# Fitting a minibinder to a helix-turn-helix regulator

The target, an HTH-type transcriptional regulator from Bacillaceae, poses a problem of mixed chemistry. Charged and greasy side chains share one helix, next to a short strand and a glycine-rich loop. A binder must cover nonpolar surface without stranding polar groups away from water.

The target sequence: MKVKSGVEQAVCILVMLATQSNQQYVKSDTISTRLNVSPSYLKKVMRKLVVHELIKSTPGNSGGFSLARPAESITMLDIVGAIEGEGSFMRSEGLIERVFPETDAAKIGSLQLEAIFSDAQDAYFHSLKKVTLKDALLSTLNRESIQLVDWNDSFGQTDIKKLQKER

The starting binder, an 86-residue minibinder: SRRLERRYRAALSELLAAPPGPDTARRAHRTMERVAEAHERGEISQAALERLHAIFWRILLRQPPDFDRYDPALYDAFWDLIDRLA

Here is the predicted structure of the unmutated complex.
């Protein structure tokens, strides 16, 4: 069982926006270059983030993308939900009831199967809901505060190295 | 101009009040496309573009979360406009 690659890319995008200096914006071209992904592919990931209110755009020559809300208010569940969509791990197709028609055992079995996977899904969702983007970022950097960089700057590679080096 | 901004603001505000759906989304996209063109020609200011964009953004957020599934061509057009403006 694998989390979609779009989730990792979404986390990287949100980290870039969360660490962008002076509440400035990050251009779409900057994001695609830094992630080494095609603009066409980035478009698909970014749209999901916009629709789920994780990022927003500001128009104009000095505009770009930023977080739609603070990093401490964005959970890993929000990110996974935006990319993978909403839905149950299992949706009964009624097969048990078709194989064993008109029996109480078939109805009970179908309900028990749904309950088993619903409980597993709830535990998965609760785990992801506990971790915010800010929590994950601070834990990774082993720091009490996020160090900011300017991703649009030609010297941004130096600032990225500073973030990694201070780990 | 301020007269042109008022006309676009009235159009977008009407669409913000309208029910979400393909017709509202399509009209909002077309209106905001004209706003972007007017800005590129210098007919409205950057500040006016930002004010009109704020209304457009509220219209976008009222669309269903699965917007990309129910009208993928319109969804692509929305993204292209957002990217052009950003």
């Amino acid at each position: 069982m694998k989390v979609k690659s779009g989730v990792e890319q979404a986390v990287c995008i949100l980290v870039m926006l969360a660490t962008q200096s002076n509440q400035q914006y990050v251009k779409s071209d900057t994001i695609s270059t830094r992630l080494n992904v095609s603009p066409s592919y980035l478009k698909k990931v970014m749209r999901k983030l916009v629709v789920h209110e994780l990022i927003k755009s500001t128009p104009g020559n000095s505009g770009g993308f930023s977080l739609a809300r603070p990093a401490e208010s964005i959970t890993m569940l929000d990110i996974v939900g935006a990319i993978e969509g909403e839905g149950s791990f299992m949706r009964s197709e009624g097969l048990i009831e078709r194989v064993f028609p008109e029996t109480d055992a078939a109805k009970i079995g179908s309900l028990q199967l749904e309950a088993i996977f619903s409980d597993a899904q709830d535990a998965y969702f609760h785990s992801l809901k506990k971790v915010t983007l800010k929590d994950a970022l601070l834990s990774t950097l082993n720091r009490e505060s996020i160090q900011l960089v300017d991703w649009n700057d030609s010297f941004g590679q130096t600032d990225i190295k500073k973030l990694q080096k201070e780990r | 101009s301020r007269r042109l901004e008022r006309r676009y603001r009235a159009a977008l505000s009407e669409l913000l009040a309208a029910p979400p759906g393909p017709d509202t989304a399509r009209r909002a996209h077309r209106t905001m496309e004209r706003v972007a063109e007017a800005h590129e020609r210098g007919e409205i200011s950057q500040a006016a573009l930002e004010r009109l964009h704020a209304i457009f953004w509220r219209i976008l957020l009222r669309q269903p979360p699965d917007f990309d599934r129910y009208d993928p061509a319109l969804y692509d057009a929305f993204w292209d406009l957002i990217d052009r403006l950003a």

All structures and binding effects here are computed, and would need confirming by experiment. The starting binder has no reliably predicted position on the target.

## Helices 3 and 4 of the binder

Let's talk about proline 64 to serine. It is predicted to help binding. The binder now settles into a defined pose, with its Ser64, in helix 3, against the target's Val51. Proline lacks a backbone amide hydrogen and disrupts helices, so serine may let this stretch adopt a better shape. This variant becomes the running best.

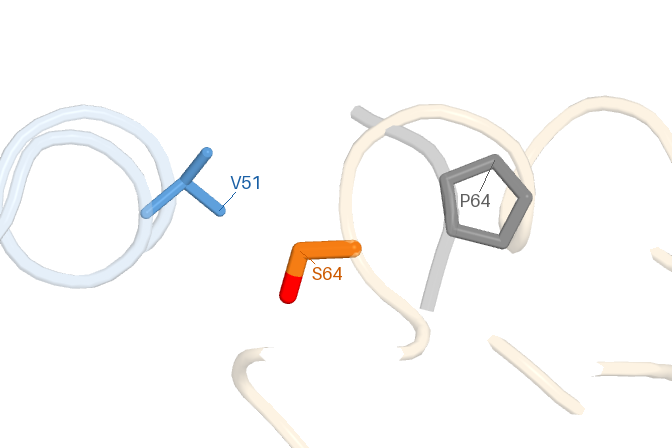
Proline 64 to serine beside the target's Val51, with the old binder laid onto the new pose, the old side chain gray, the new one orange and target residues blue. Dashes in these pictures mark polar contacts in a single prediction; the discussion ignores those that don't recur across predictions.

Honestly, the variant with leucine 15 to alanine and tryptophan 79 to tyrosine looks like an improvement in predicted binding. Binder position 15 makes no lasting target contact either way. In helix 4, Trp79 rested on the target's Arg47 and Val50, whereas Tyr79 lies against Lys43, Met46, Arg47 and Phe65. The binder's Tyr75 also reaches the target's Val51, and its Asp83 trades contact with Lys43 for a hydrogen bond to Ser28. The smaller ring may seat more easily, but neither change is tested alone. Both are carried forward.

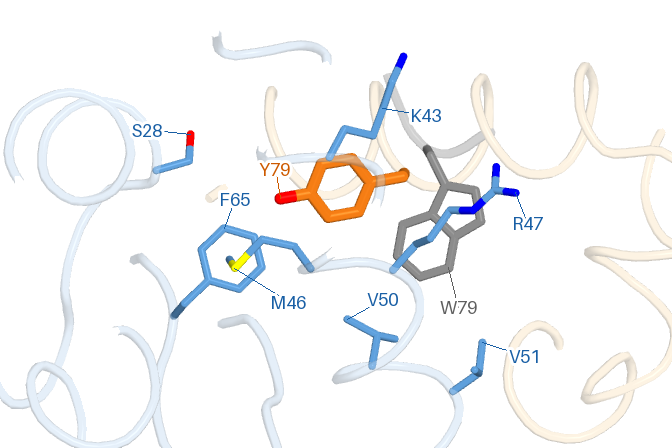
Tryptophan 79 to tyrosine among the target's Lys43, Met46, Arg47, Val50 and Phe65.

The effect of tryptophan 57 to aspartate, leucine 61 to histidine, aspartate 76 to serine and alanine 86 to glutamine, judged against the running best, is a large reduction in predicted binding. No dependable pose remains. Trp57 had covered the target's Val50, Lys56 and Ser57, Leu61 touched its Glu53, Asp76 paired with its Arg47, and Ala86 sat against its Gly64 and Phe65. Losing nonpolar cover and a salt bridge together could explain this. The changes are dropped.

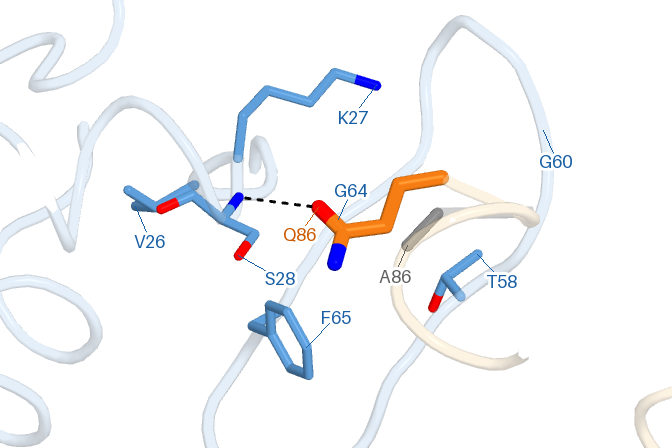
Alanine 86 to glutamine near the target's Lys27, Gly64 and Phe65.

## Helix 3 and the target's valines and strand

Glutamate 33 to valine with tryptophan 57 to glutamine in the binder: likely a much poorer binder than the running best, by prediction. The pose becomes uncertain. Glu33, in helix 2, had no stable target contact, so valine there might act through the fold, while glutamine gives up the broad ring that lay on the target's Val50 and strand. Neither is kept.

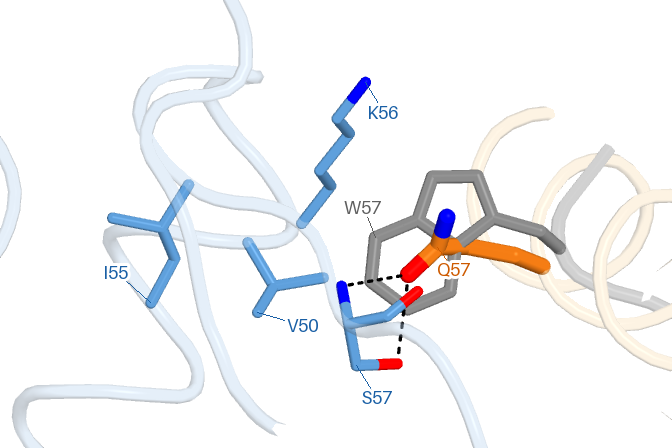
Tryptophan 57 to glutamine near the target's Val50, Lys56 and Ser57.

Let's talk about tryptophan 57 to glutamine with leucine 61 to valine. The pair is predicted to help binding. The binder's Gln57 hydrogen-bonds to the backbone of the target's Ser57, a natural job for an amide. Val61 keeps leucine's contact with the target's Glu53 and adds Val51, which the binder's Leu60 now also touches, although its Ile82 leaves the target's Phe65. Glutamine alone therefore cannot account for the previous loss: either Val33 was harmful or Gln57 needs Val61. This is the new running best.

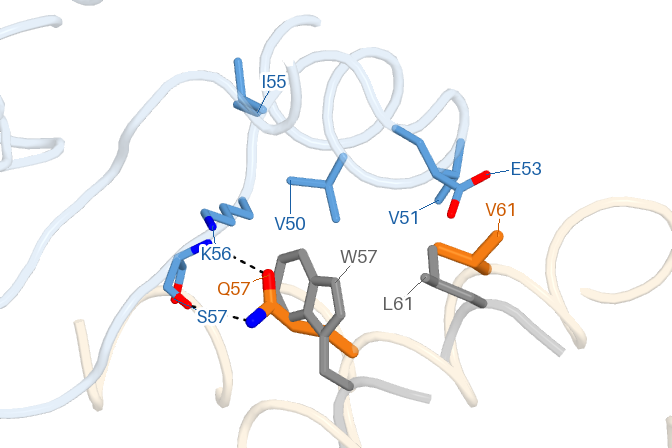
Tryptophan 57 to glutamine and leucine 61 to valine near the target's Val51, Glu53 and Ser57.

Honestly, the variant with leucine 60 to phenylalanine and aspartate 68 to glutamate looks like a wash in predicted binding. Leucine touched the target's Val51, and the ring extends to Arg47 and Val50. Glu68 loses aspartate's glancing contact with the target's Arg47, while the backbone of the binder's Ala86 gains a hydrogen bond to Lys27. The running best stands.

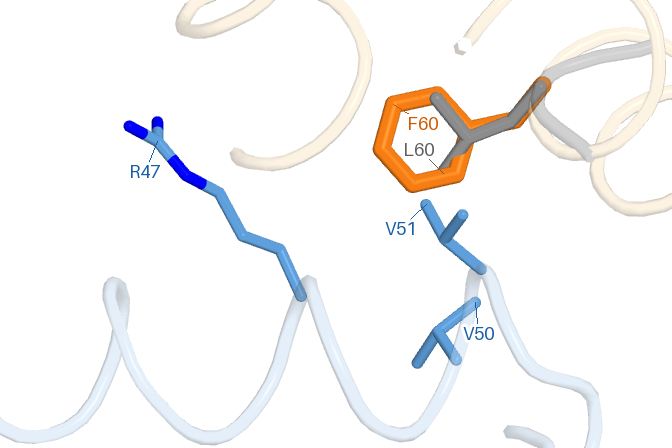
Leucine 60 to phenylalanine beside the target's Arg47, Val50 and Val51.

The effect of glutamine 46 to glutamate, glutamate 50 to leucine, serine 64 to aspartate and aspartate 83 to glutamate is a steep reduction in expected binding. The binder has no clear placement. Its Gln46 had hydrogen-bonded to the backbone of the target's Pro59, its Glu50 lay on Thr58 and Pro59, and its Asp83 bonded to Ser28. Replacing Ser64 could also force a charge against the target's greasy Val51, though no single cause is isolated. All are discarded.

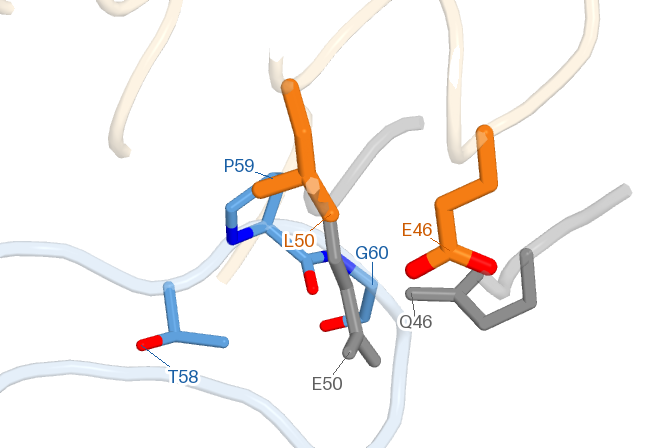
Glutamate 50 to leucine and glutamine 46 to glutamate near the target's Thr58, Pro59 and Gly60.

Leucine 60 to phenylalanine alone in the binder: predicted to be on par with the running best. The ring adds the target's Val50 to Val51, and the bond from the binder's Ala86 to the target's Lys27 reappears. Either hydrophobic side chain seems adequate here, so extra contact need not bring extra benefit. Leucine stays.

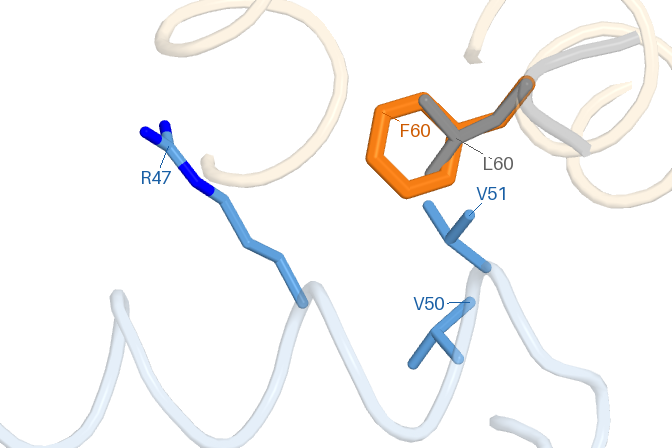
Leucine 60 to phenylalanine with the target's Arg47, Val50 and Val51.

## Both binder helices along the target's helix

Let's talk about valine 61 to threonine, tyrosine 75 to glutamate, aspartate 76 to serine and leucine 85 to proline. Together they are predicted to hurt binding badly. The pose is no longer trustworthy. Val61 and Tyr75 had both covered the target's Val51, and Asp76 formed a salt bridge with its Arg47. Leu85 made a backbone hydrogen bond with the target's Gly60, which proline could disturb. Any of these losses may contribute, and the variant is set aside.

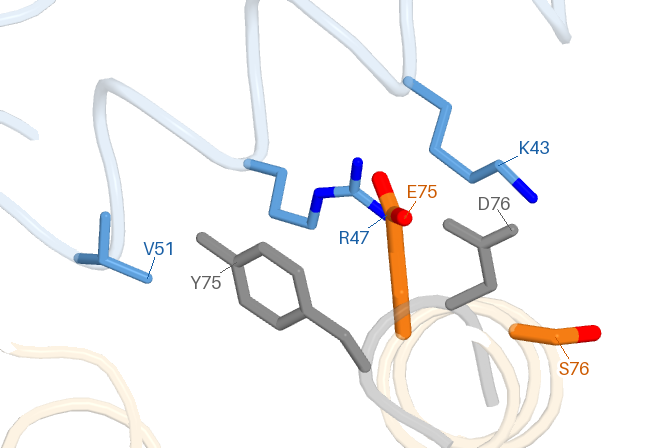
Tyrosine 75 to glutamate and aspartate 76 to serine, laid onto the earlier design's pose near the target's Lys43, Arg47 and Val51.

Honestly, the variant with arginine 30 to glutamate, alanine 54 to aspartate, leucine 60 to phenylalanine and phenylalanine 67 to leucine looks like an improvement in modelled binding. Phe60 again spans the target's Val50 and Val51, and Ala86 again bonds to its Lys27, but both features occurred without benefit earlier. The binder's Asp76 gains a salt bridge with the target's Lys43. The other changed positions have no persistent target contact, so their role is unexplained, although added negative charge might suit this basic site. All four are carried forward.

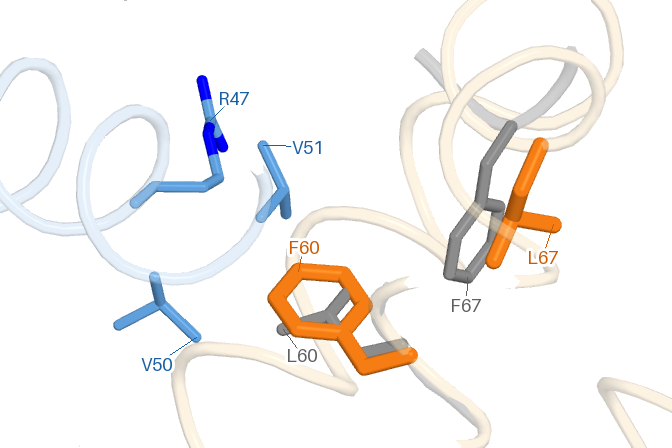
Leucine 60 to phenylalanine and phenylalanine 67 to leucine, with the target's Arg47, Val50 and Val51.

The effect of glutamine 46 to leucine and tyrosine 75 to phenylalanine on predicted binding is neutral. Leu46 gives up the hydrogen bond to the backbone of the target's Pro59, only grazing Pro59 and Gly60. Phe75 keeps tyrosine's contact with the target's Arg47 and adds Val51. Unless the effects cancel, neither that bond nor the hydroxyl seems essential. The running best is unchanged.

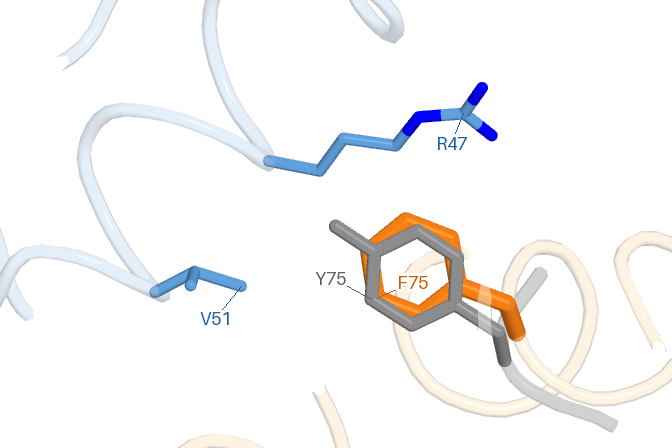
Tyrosine 75 to phenylalanine beside the target's Arg47 and Val51.

Tyrosine 79 to tryptophan in the binder: expected to bind about as well as the running best. Both rings touch the target's Lys43, Met46, Arg47, Val50 and Phe65, while the binder's Gln57 shifts its packing from the target's Ser57 to Val50. Either aromatic apparently fits now, which cautions against crediting tyrosine alone for the earlier gain. Tyrosine stays.

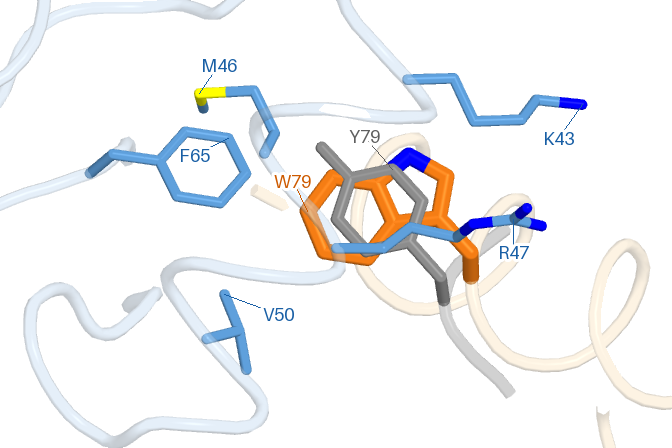
Tyrosine 79 to tryptophan among the target's Lys43, Met46, Arg47, Val50 and Phe65.

## The target's loop and basic side chains

Let's talk about leucine 49 to histidine, histidine 53 to methionine, tyrosine 79 to lysine and leucine 85 to isoleucine. They are predicted to hurt binding severely. No convincing pose emerges. Leu49 and His53 had rested on the target's Pro59, with His53 also hydrogen-bonding to its Ser57, and Leu85 bonded through its backbone to the target's Gly60. Lys79 replaces a ring with a positive charge near the target's Lys43 and Arg47, a plausible but unproven cause. None is kept.

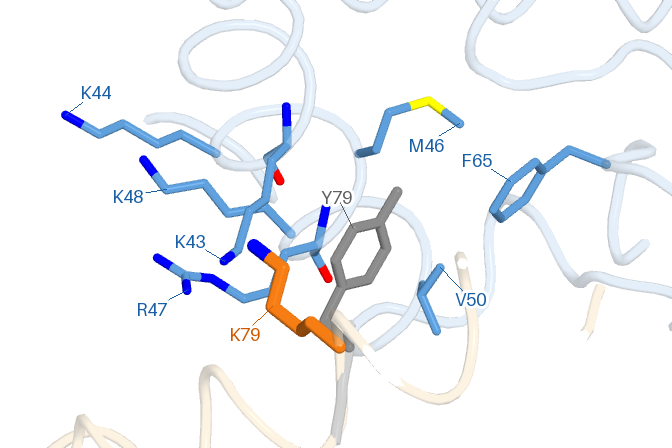
Tyrosine 79 to lysine, laid onto the earlier design's pose near the target's Lys43, Met46, Arg47 and Phe65.

Honestly, the variant with histidine 53 to leucine and aspartate 80 to lysine looks like a big step backward in predicted binding. Its placement is unresolved. Leucine cannot make histidine's hydrogen bond to the target's Ser57, and lysine turns a salt bridge with the target's Lys43 into probable repulsion. Either could be responsible, and both are dropped.

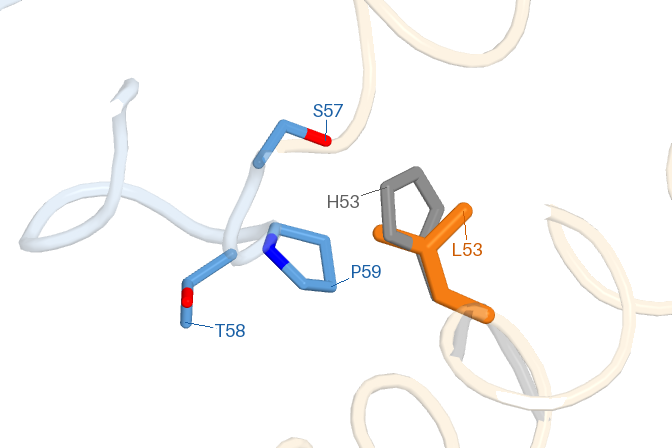
Histidine 53 to leucine, laid onto the earlier design's pose beside the target's Ser57, Thr58 and Pro59.

The effect of glutamine 46 to glutamate and isoleucine 82 to leucine on computed binding is neutral. Glu46 swaps the bond to the backbone of the target's Pro59 for one to that of Asn61, and touches Gly60. Leu82, like isoleucine, only brushes the target. The binder's Gln57, Asp76 and Ala86 lose, respectively, packing on the target's Ser57, the salt bridge to Lys43 and contact with Phe65. Glutamate is tolerated here, suggesting that its companions mattered in the earlier loss. The running best stands.

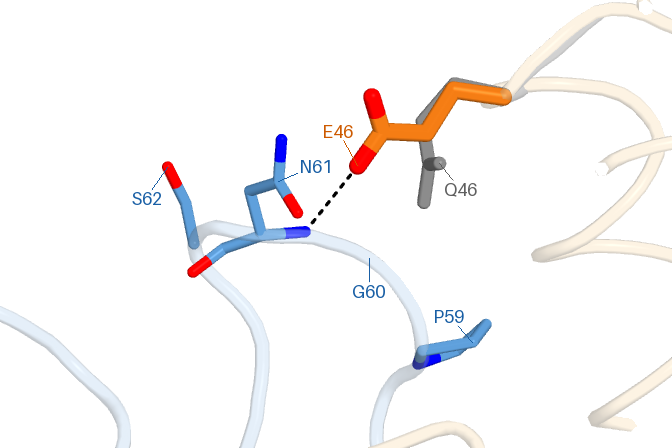
Glutamine 46 to glutamate near the target's Pro59, Gly60 and Asn61.

## The whole interface

The best design overall is the variant that introduced Glu30, Asp54, Phe60 and Leu67, retaining Ala15, Gln57, Val61, Ser64 and Tyr79. It is predicted to bind far better than the start, with a confidently modelled interface.

Its sequence: SRRLERRYRAALSEALAAPPGPDTARRAHETMERVAEAHERGEISQAALERLHDIFQRIFVRQSPDLDRYDPALYDAFYDLIDRLA

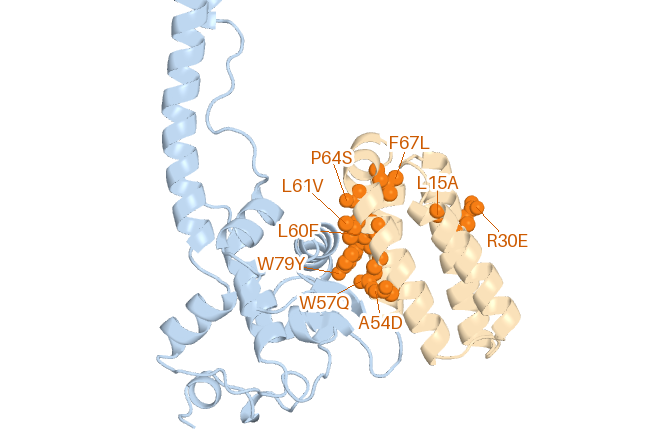
The final complex, with the target pale blue, the binder pale orange and side chains that differ from the start as orange spheres.

On binder helix 4, the predictions favor aromatics at 75 and 79, against the target's Arg47 and its hydrophobic neighbors. They also favor aspartates at 76 and 80 for the target's Arg47 and Lys43, and at 83 for its Ser28. The binder's Leu85 and Ala86 meet the target's loops through backbone hydrogen bonds.

On helix 3, they favor leucine or phenylalanine at 60, valine at 61 and serine at 64 around the target's Val51. The binder's His53 and Gln57 supply hydrogen bonds to the target's Ser57, while its Leu49 and Glu50 cover Pro59. Binder position 46 appears permissive.

The predictions argue against proline at binder position 64. More tentatively, since these changes came in groups, they disfavor positive charge facing the target's Lys43 and Arg47, acids against its valines, and removal of the binder's His53 or Asp76.